# Substitutions in a nanobody against a Gemmatimonadota DUF192 protein

The target was a DUF192 domain-containing protein from Gemmatimonadota: MKLVTVTNRARGAQLGHRVEVADGFWTRLRGLLGRKGLDTGGGLLLTPCRGVHMMGMRFALDVLLLDGGRRVVGMYRDLAPGKRTRLHGEARHALELPAGTIERTGTREGDELTW

The starting binder was a nanobody: EVQLQASGGGLVQAGGSLRLSCAASGRTANIIAMAWFRQAPGKEREFVTAINLVWDTTSYTDSVKGRFTISRDNAKNTVYLEMNSLKPEDTAVYYCATAPHGQNDIYTEESDYDYWGQGTQVTVSS

Modelled complex:
């Protein structure tokens, strides 16, 4: 399991410091399904990904869709179990974070992230 | 556990049409995507088409675009493959598959699928 720190370069804010990277076939298959929540500083980075669904989830998430330049092209605050994002054609990654992270960090569309 | 029953194959002349069905039974409540793959003699099994049941989106390998259509009937947990303008190179065993996991939209690889049907033979004569 690879862990990274994800920072919003535009805002100088840390989005998470123990973000799991799901870039293999087997790691992408499960996502956060079956978990009861995310620990503080945790998250999941799905790549490649153009959209996220919450079918079968037990908790809400903040979700960011990112293009190949790691810029935010979609934002979903407090995405509830059973909901889904739209598919974002330019997205290449999805970042799942504890609910409230977008508001806490002031993250906006167009912001460049680093990891 | 999910069981898949594929049917509808047969022998058809080039230019003809066939409709395949794949019925899912067992623990079907969490099926996220369903797909068709095919394997011609002496070749690796290859992706043909998939439907993502969350977004109702479809994808097709290039060689079948415009000729094949995947569709579904949620009430019956069944997907269909309508194959038109069939060519001899479409001759293969066609397998249906389901993916009951994931949060992602992309399901075009064989390893994305957990459960597989036994396959149905499609033979296109020239």
């Amino acid at each position: 399991m690879k862990l990274v720190t994800v920072t919003n370069r535009a805002r100088g804010a840390q989005l998470g410091h123990r973000v799991e990277v799901a870039d293999g076939f087997w790691t992408r298959l499960r996502g956060l399904l079956g978990r009861k929540g995310l620990d503080t500083g945790g998250g999941l980075l799905l790549t490649p990904c153009r959209g996220v669904h919450m079918m079968g989830m037990r908790f809400a998430l903040d979700v960011l869709l990112l293009d190949g330049g790691r810029r935010v092209v979609g934002m979903y605050r407090d995405l509830a179990p059973g909901k889904r994002t739209r598919l974002h054609g330019e997205a290449r990654h999805a970042l799942e974070l504890p609910a409230g992270t977008i508001e806490r960090t002031g993250t906006r569309e167009g912001d460049e992230l680093t990891w | 556990e999910v069981q898949l029953q594929a049917s509808g194959g047969g022998l058809v002349q080039a230019g003809g049409s066939l409709r395949l069905s794949c019925a899912a039974s067992g623990r079907t409540a969490n099926i996220i995507a369903m797909a068709w793959f095919r394997q011609a003699p002496g070749k690796e099994r290859e992706f043909v088409t998939a439907i993502n049941l969350v977004w109702d989106t479809t994808s097709y390998t290039d060689s079948v675009k415009g000729r094949f259509t995947i569709s579904r009937d949620n009430a019956k947990n069944t997907v269909y493959l309508e194959m038109n303008s069939l060519k001899p190179e479409d001759t293969a065993v066609y397998y249906c598959a389901t993916a009951p996991h994931g949060q992602n939209d992309i399901y075009t690889e064989e390893s994305d699928y957990d459960y597989w049907g036994q396959g149905t033979q499609v033979t296109v004569s020239s």

The site consisted mostly of target loops, including Arg30 to Leu33, Pro48 to Met55 and Arg84 to Leu87, together with strand residues such as Glu96. The nanobody met it mainly through CDR2 and CDR3, and its residues are numbered sequentially rather than by an antibody scheme. All structures were computed, and every verdict on binding came from a predicted score for the interface, with nothing measured. Each variant was made from, and compared with, the best nanobody so far, called the parent.

1. Valine in place of Gln103, in CDR3, was far inferior by the score. The glutamine had packed against target Gly31 and hydrogen-bonded to Glu96 and the backbone of Leu32 and His53, while its own backbone paired with that of His53. The variant could not be placed reliably on the target. A short, nonpolar valine presumably could not replace those side-chain hydrogen bonds.

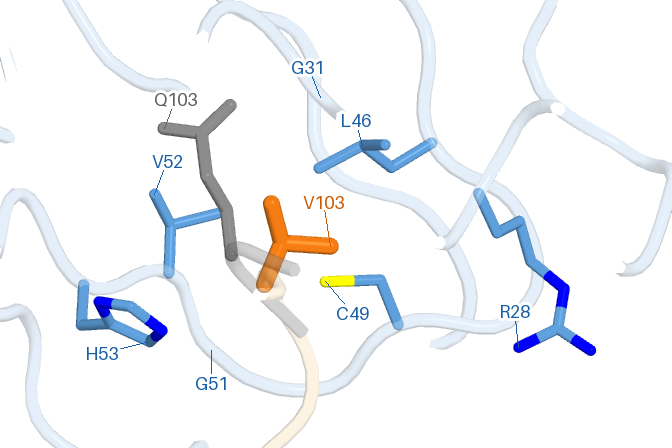
Valine (orange) in place of Gln103 (gray), overlaid on the parent's pose, with target residues including Gly31 and His53 in blue. The close-ups each come from a single predicted structure, whose polar contacts are dashed; the text counts only contacts that most of the models share.

2. Leucine in place of Asn104 and methionine in place of Asp105 also gave a far inferior score. In the parent's CDR3, Asn104 had hydrogen-bonded to the backbone of target Pro48 and rested against Cys49. Asp105 had formed a salt bridge with target Arg50, bonded to its backbone, and packed against it and Leu87. No dependable pose emerged, and the cost could not be divided between the two lost polar groups.

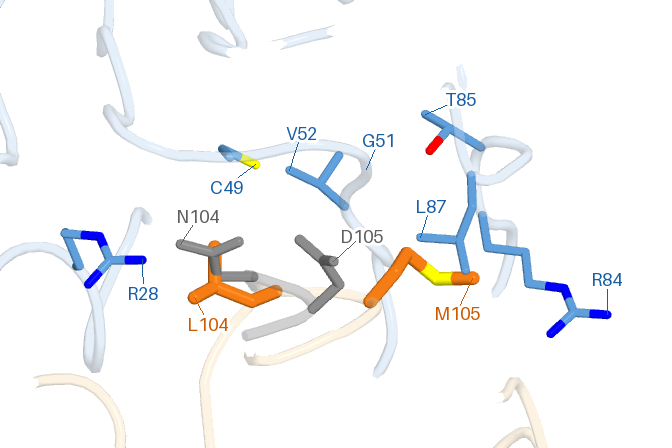
Leucine and methionine in place of Asn104 and Asp105, with target Cys49, Gly51 and Leu87.

3. With phenylalanine in place of Asp105 alone, the variant was far inferior to the parent. Its position on the target was uncertain, but a bulky, neutral ring offers neither the charge nor the hydrogen-bond acceptors that aspartate had presented to target Arg50. That mismatch probably explained the drop.

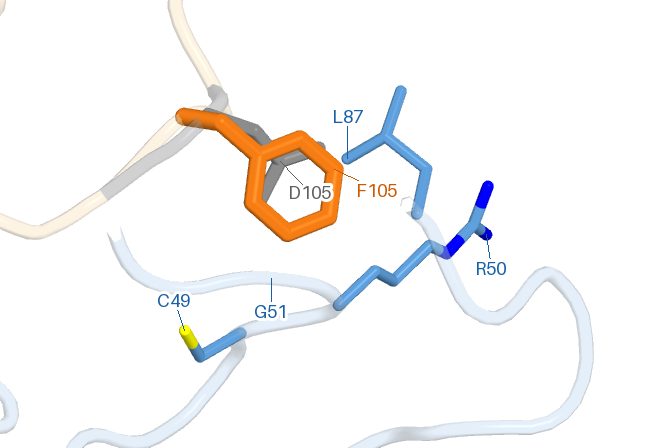
Phenylalanine in place of Asp105, with target Arg50 and Leu87.

4. Phenylalanine in place of Trp55, combined with leucine in place of Gly102, was inferior by the score. Trp55, in CDR2, had lain against target Gly51, Val52, His53, Arg84 and Leu87 and hydrogen-bonded to the backbone of Thr85. Gly102, in CDR3, had bonded through its backbone to target Leu29 and His53. Phenylalanine lacks the indole NH, and leucine may have crowded the loop, but the model gave no trustworthy pose and neither effect was isolated.

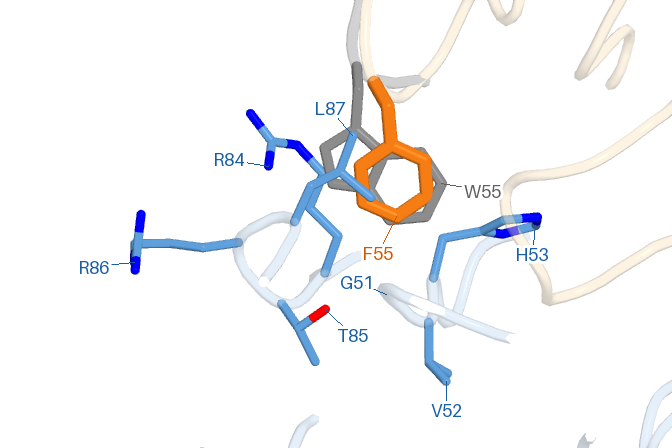
Phenylalanine in place of Trp55, with target His53, Arg84, Thr85 and Leu87.

5. The variant with threonine in place of Gly102 and phenylalanine in place of Asp112 was far inferior by the score. Its binding geometry was unresolved. Asp112, also in CDR3, had only grazed target Arg28 and Leu29, whereas Gly102 had made backbone hydrogen bonds. Branched threonine may have distorted that backbone, although the change at 112 could also have contributed.

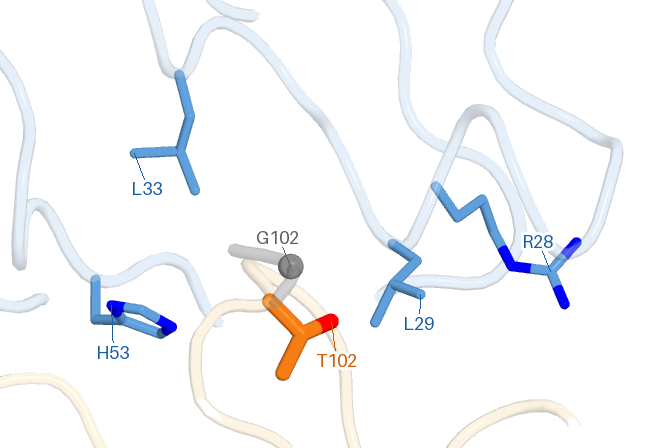
Threonine in place of Gly102, with target Leu29, Leu33 and His53.

6. Valine in place of Pro100 was superior by the score, and this variant became the parent. The proline had made no consistent contact, and the valine merely brushed target Leu33, so direct contacts explained little. Removing the proline ring may have let the CDR3 backbone settle more favorably.

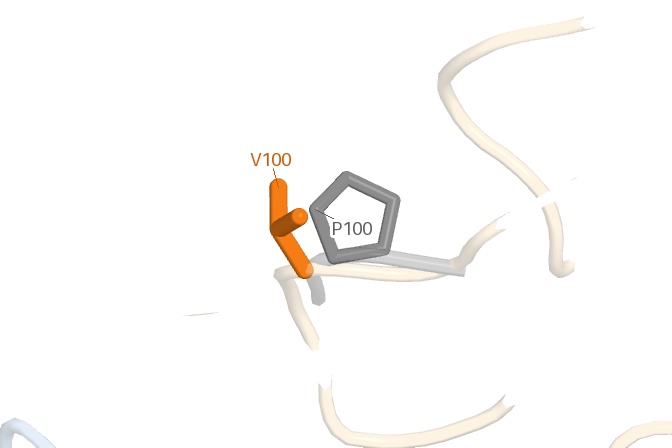
Valine in place of Pro100, with no target residue near enough to draw.

7. Phenylalanine in place of Trp55 with histidine in place of Gln103 left the score essentially unchanged, and the parent was retained. Phe55 kept the tryptophan's packing partners but lost the bond to target Thr85. His103 kept the backbone pairing with target His53 and the bond to Glu96, while trading the other hydrogen bonds for packing against Trp26 and Met57. Elsewhere, binder Asp105 and Tyr107 gained bonds to target Gly51 and His53 respectively, while binder Val54 lost its packing on Arg84 and Gly102 its bond to Leu29. These gains and losses may have cancelled.

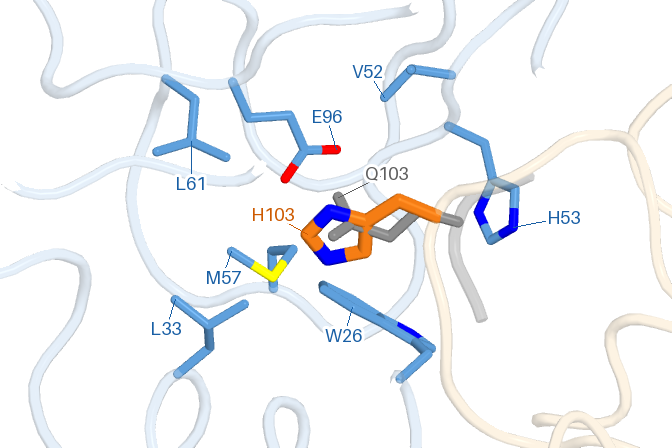
Histidine in place of Gln103, with target Trp26, His53, Met57 and Glu96.

8. Phenylalanine in place of Asp105, now in the parent carrying Val100, was again far inferior by the score. Aspartate had still formed its salt bridge with target Arg50, and the variant again had no reliable placement. Val100 evidently did not make that side chain dispensable.

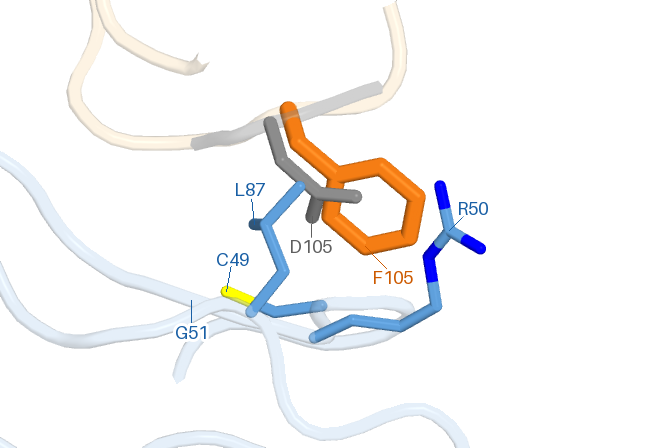
Phenylalanine in place of Asp105, overlaid on the parent's pose beside target Arg50 and Leu87.

9. Arginine in place of Glu110 together with glycine in place of Ser111 earned a superior score, and both CDR3 substitutions were carried forward. Neither residue at 110 touched the target consistently. Ser111 had packed against target Phe25, whereas glycine only skimmed Phe25 and Leu29. The contacts did not account for the gain, which might have come from altered charge, a more flexible loop or both.

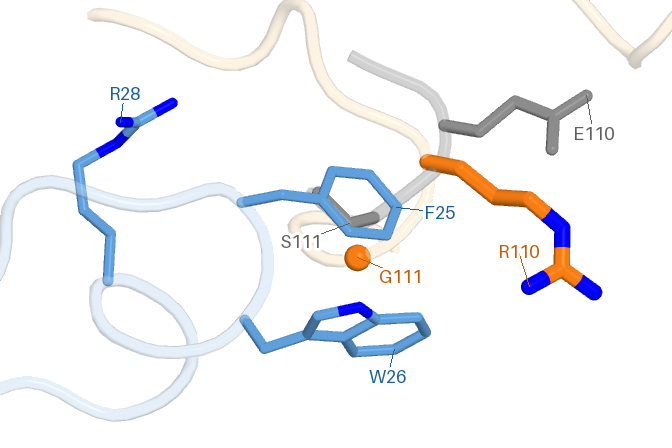
Arginine and glycine in place of Glu110 and Ser111, with target Phe25, Trp26 and Arg28.

10. Methionine in place of Thr57, in CDR2, scored about level with the parent and was not kept. The longer side chain packed against target Leu87, which threonine had scarcely reached, but binder His101 lost its packing against target Arg30. Added hydrophobic contact here brought no net predicted benefit.

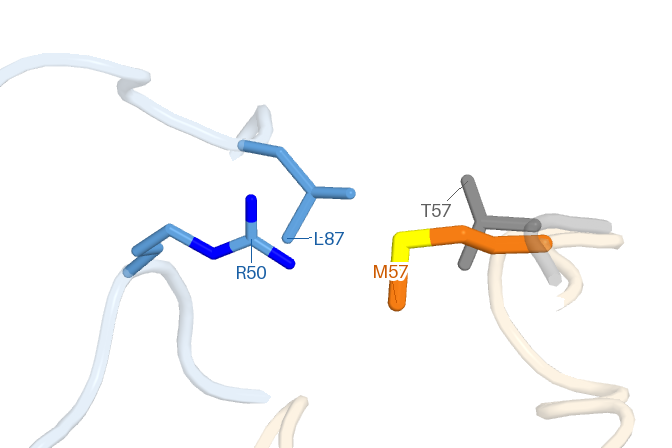
Methionine in place of Thr57, with target Arg50 and Leu87.

11. Methionine in place of Ile106 and leucine in place of Asp114, both in CDR3, made the variant inferior by the score. Isoleucine had packed against target Pro48, whereas methionine only grazed Arg50. Leucine gave up the aspartate's faint contact with target Arg30. Binder His101 and Gln103 also lost their packing against target Arg30 and Gly31, suggesting that one or both substitutions had loosened the loop's fit.

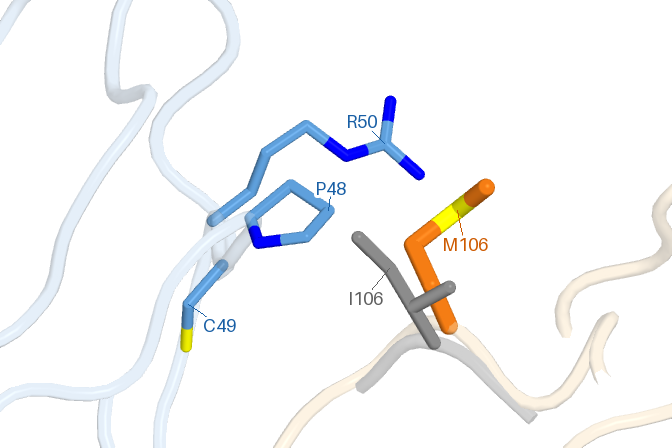
Methionine in place of Ile106, with target Pro48, Cys49 and Arg50.

12. Arginine in place of Gln103 was inferior by the score. It formed a salt bridge with target Glu96, packed against Leu33 and Met57, and kept the bonds to His53. However, the packing on target Gly31 and the bond to Leu32 disappeared, as did the packing of binder Val54 on target Met55 and of binder His101 on target Arg30. The new charge pair apparently did not repay the cost of accommodating a longer side chain.

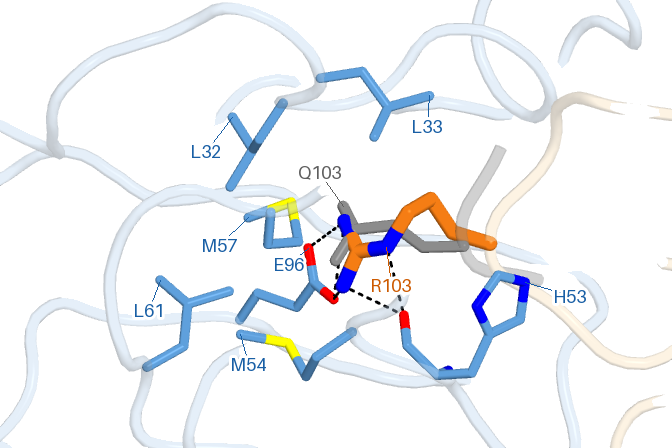
Arginine in place of Gln103, with target Leu32, Leu33, His53 and Glu96.

13. Tyrosine in place of His101 with phenylalanine in place of Ile106 produced an inferior score. Tyrosine reproduced the histidine's contacts with target Arg30 and Leu33, and phenylalanine extended the packing from target Pro48 to Cys49 and Arg50. Binder Gly111 gained a backbone bond to target Thr27, but Gly102 lost its bond to target Leu29 and Asp112 its salt bridge with target Arg28. The larger side chains may have shifted CDR3 at the expense of these polar contacts.

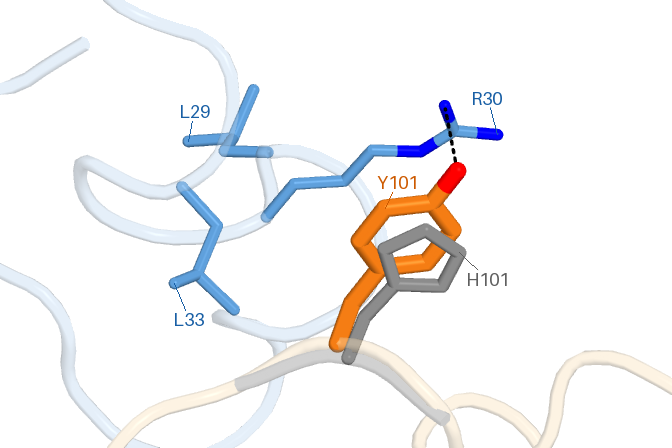
Tyrosine in place of His101, with target Leu29, Arg30 and Leu33.

14. Threonine in place of Asp105 plus tryptophan in place of Tyr113 was far inferior by the score. No credible pose was obtained. Tyr113, in CDR3, had made no stable contact, whereas Asp105 had engaged target Arg50, Gly51 and Leu87. Loss of the carboxylate was the likelier cause, consistent with the other replacements at 105, though the tryptophan was not tested alone.

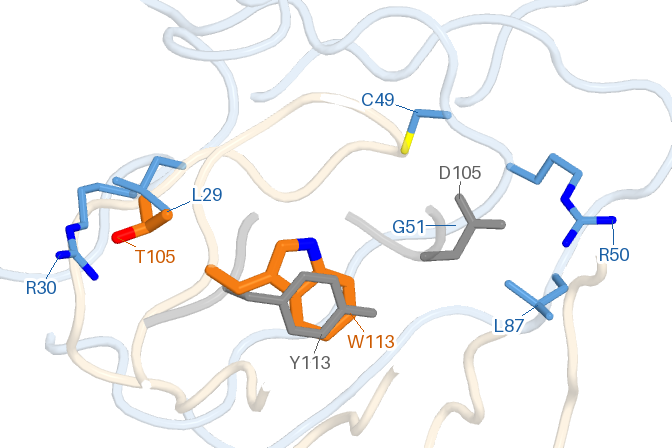
Threonine and tryptophan in place of Asp105 and Tyr113, overlaid on the parent's pose with target Arg30, Arg50 and Leu87.

15. Glycine in place of Asn104 was superior by the score and was kept. The asparagine's bond to target Pro48 and packing against Cys49 gave way to light touches on Leu46, Cys49, Gly51 and His53. Binder Val54 also lost packing against target Met55 and Arg84, and binder His101 against target Arg30. These losses did not explain the improvement, but glycine may have eased the turn between binder Gln103 and Asp105.

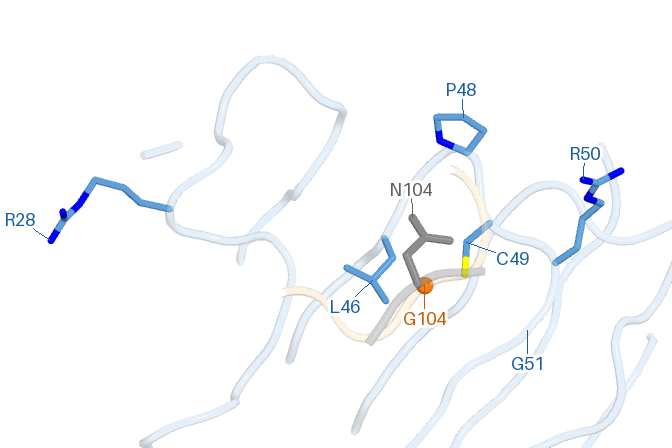
Glycine in place of Asn104, with target Leu46, Pro48, Cys49 and Gly51.

The best design overall carried Val100, Gly104, Arg110 and Gly111: EVQLQASGGGLVQAGGSLRLSCAASGRTANIIAMAWFRQAPGKEREFVTAINLVWDTTSYTDSVKGRFTISRDNAKNTVYLEMNSLKPEDTAVYYCATAVHGQGDIYTERGDYDYWGQGTQVTVSS

It was far superior to the starting nanobody by the score, and its interface was predicted with moderate confidence.

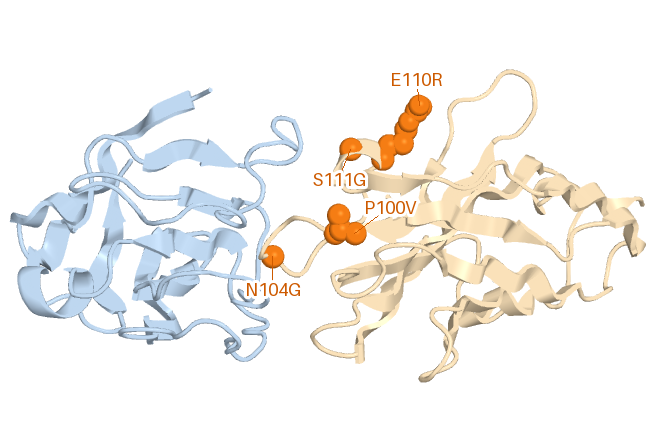
The final complex, with the target pale blue, the binder pale orange and the side chains that differ from the start as orange spheres.

The predictions favored a binder anchored by two polar CDR3 side chains: Gln103, bonding to target Glu96 and the backbone of Leu32 and His53, and Asp105, pairing with target Arg50. Histidine was tolerated at 103 alongside Phe55, but valine and arginine were disfavored, as was every variant lacking Asp105. Around these anchors, the final model placed aromatic Trp55 across the target's His53 and Arg84 loops, hydrophobic Ile32 and Val54 against target His53, and Ile106 against target Pro48. Binder Asp114 and the backbone of Asp112 engaged target Arg30.

The predictions also favored valine over proline at 100, glycine at 104, and Arg110 together with Gly111, none of which added a firm contact of its own. They argued against replacing Gly102 or Ile106, although that evidence came only from paired substitutions, and against gaining hydrophobic bulk at the cost of the loop's polar anchors.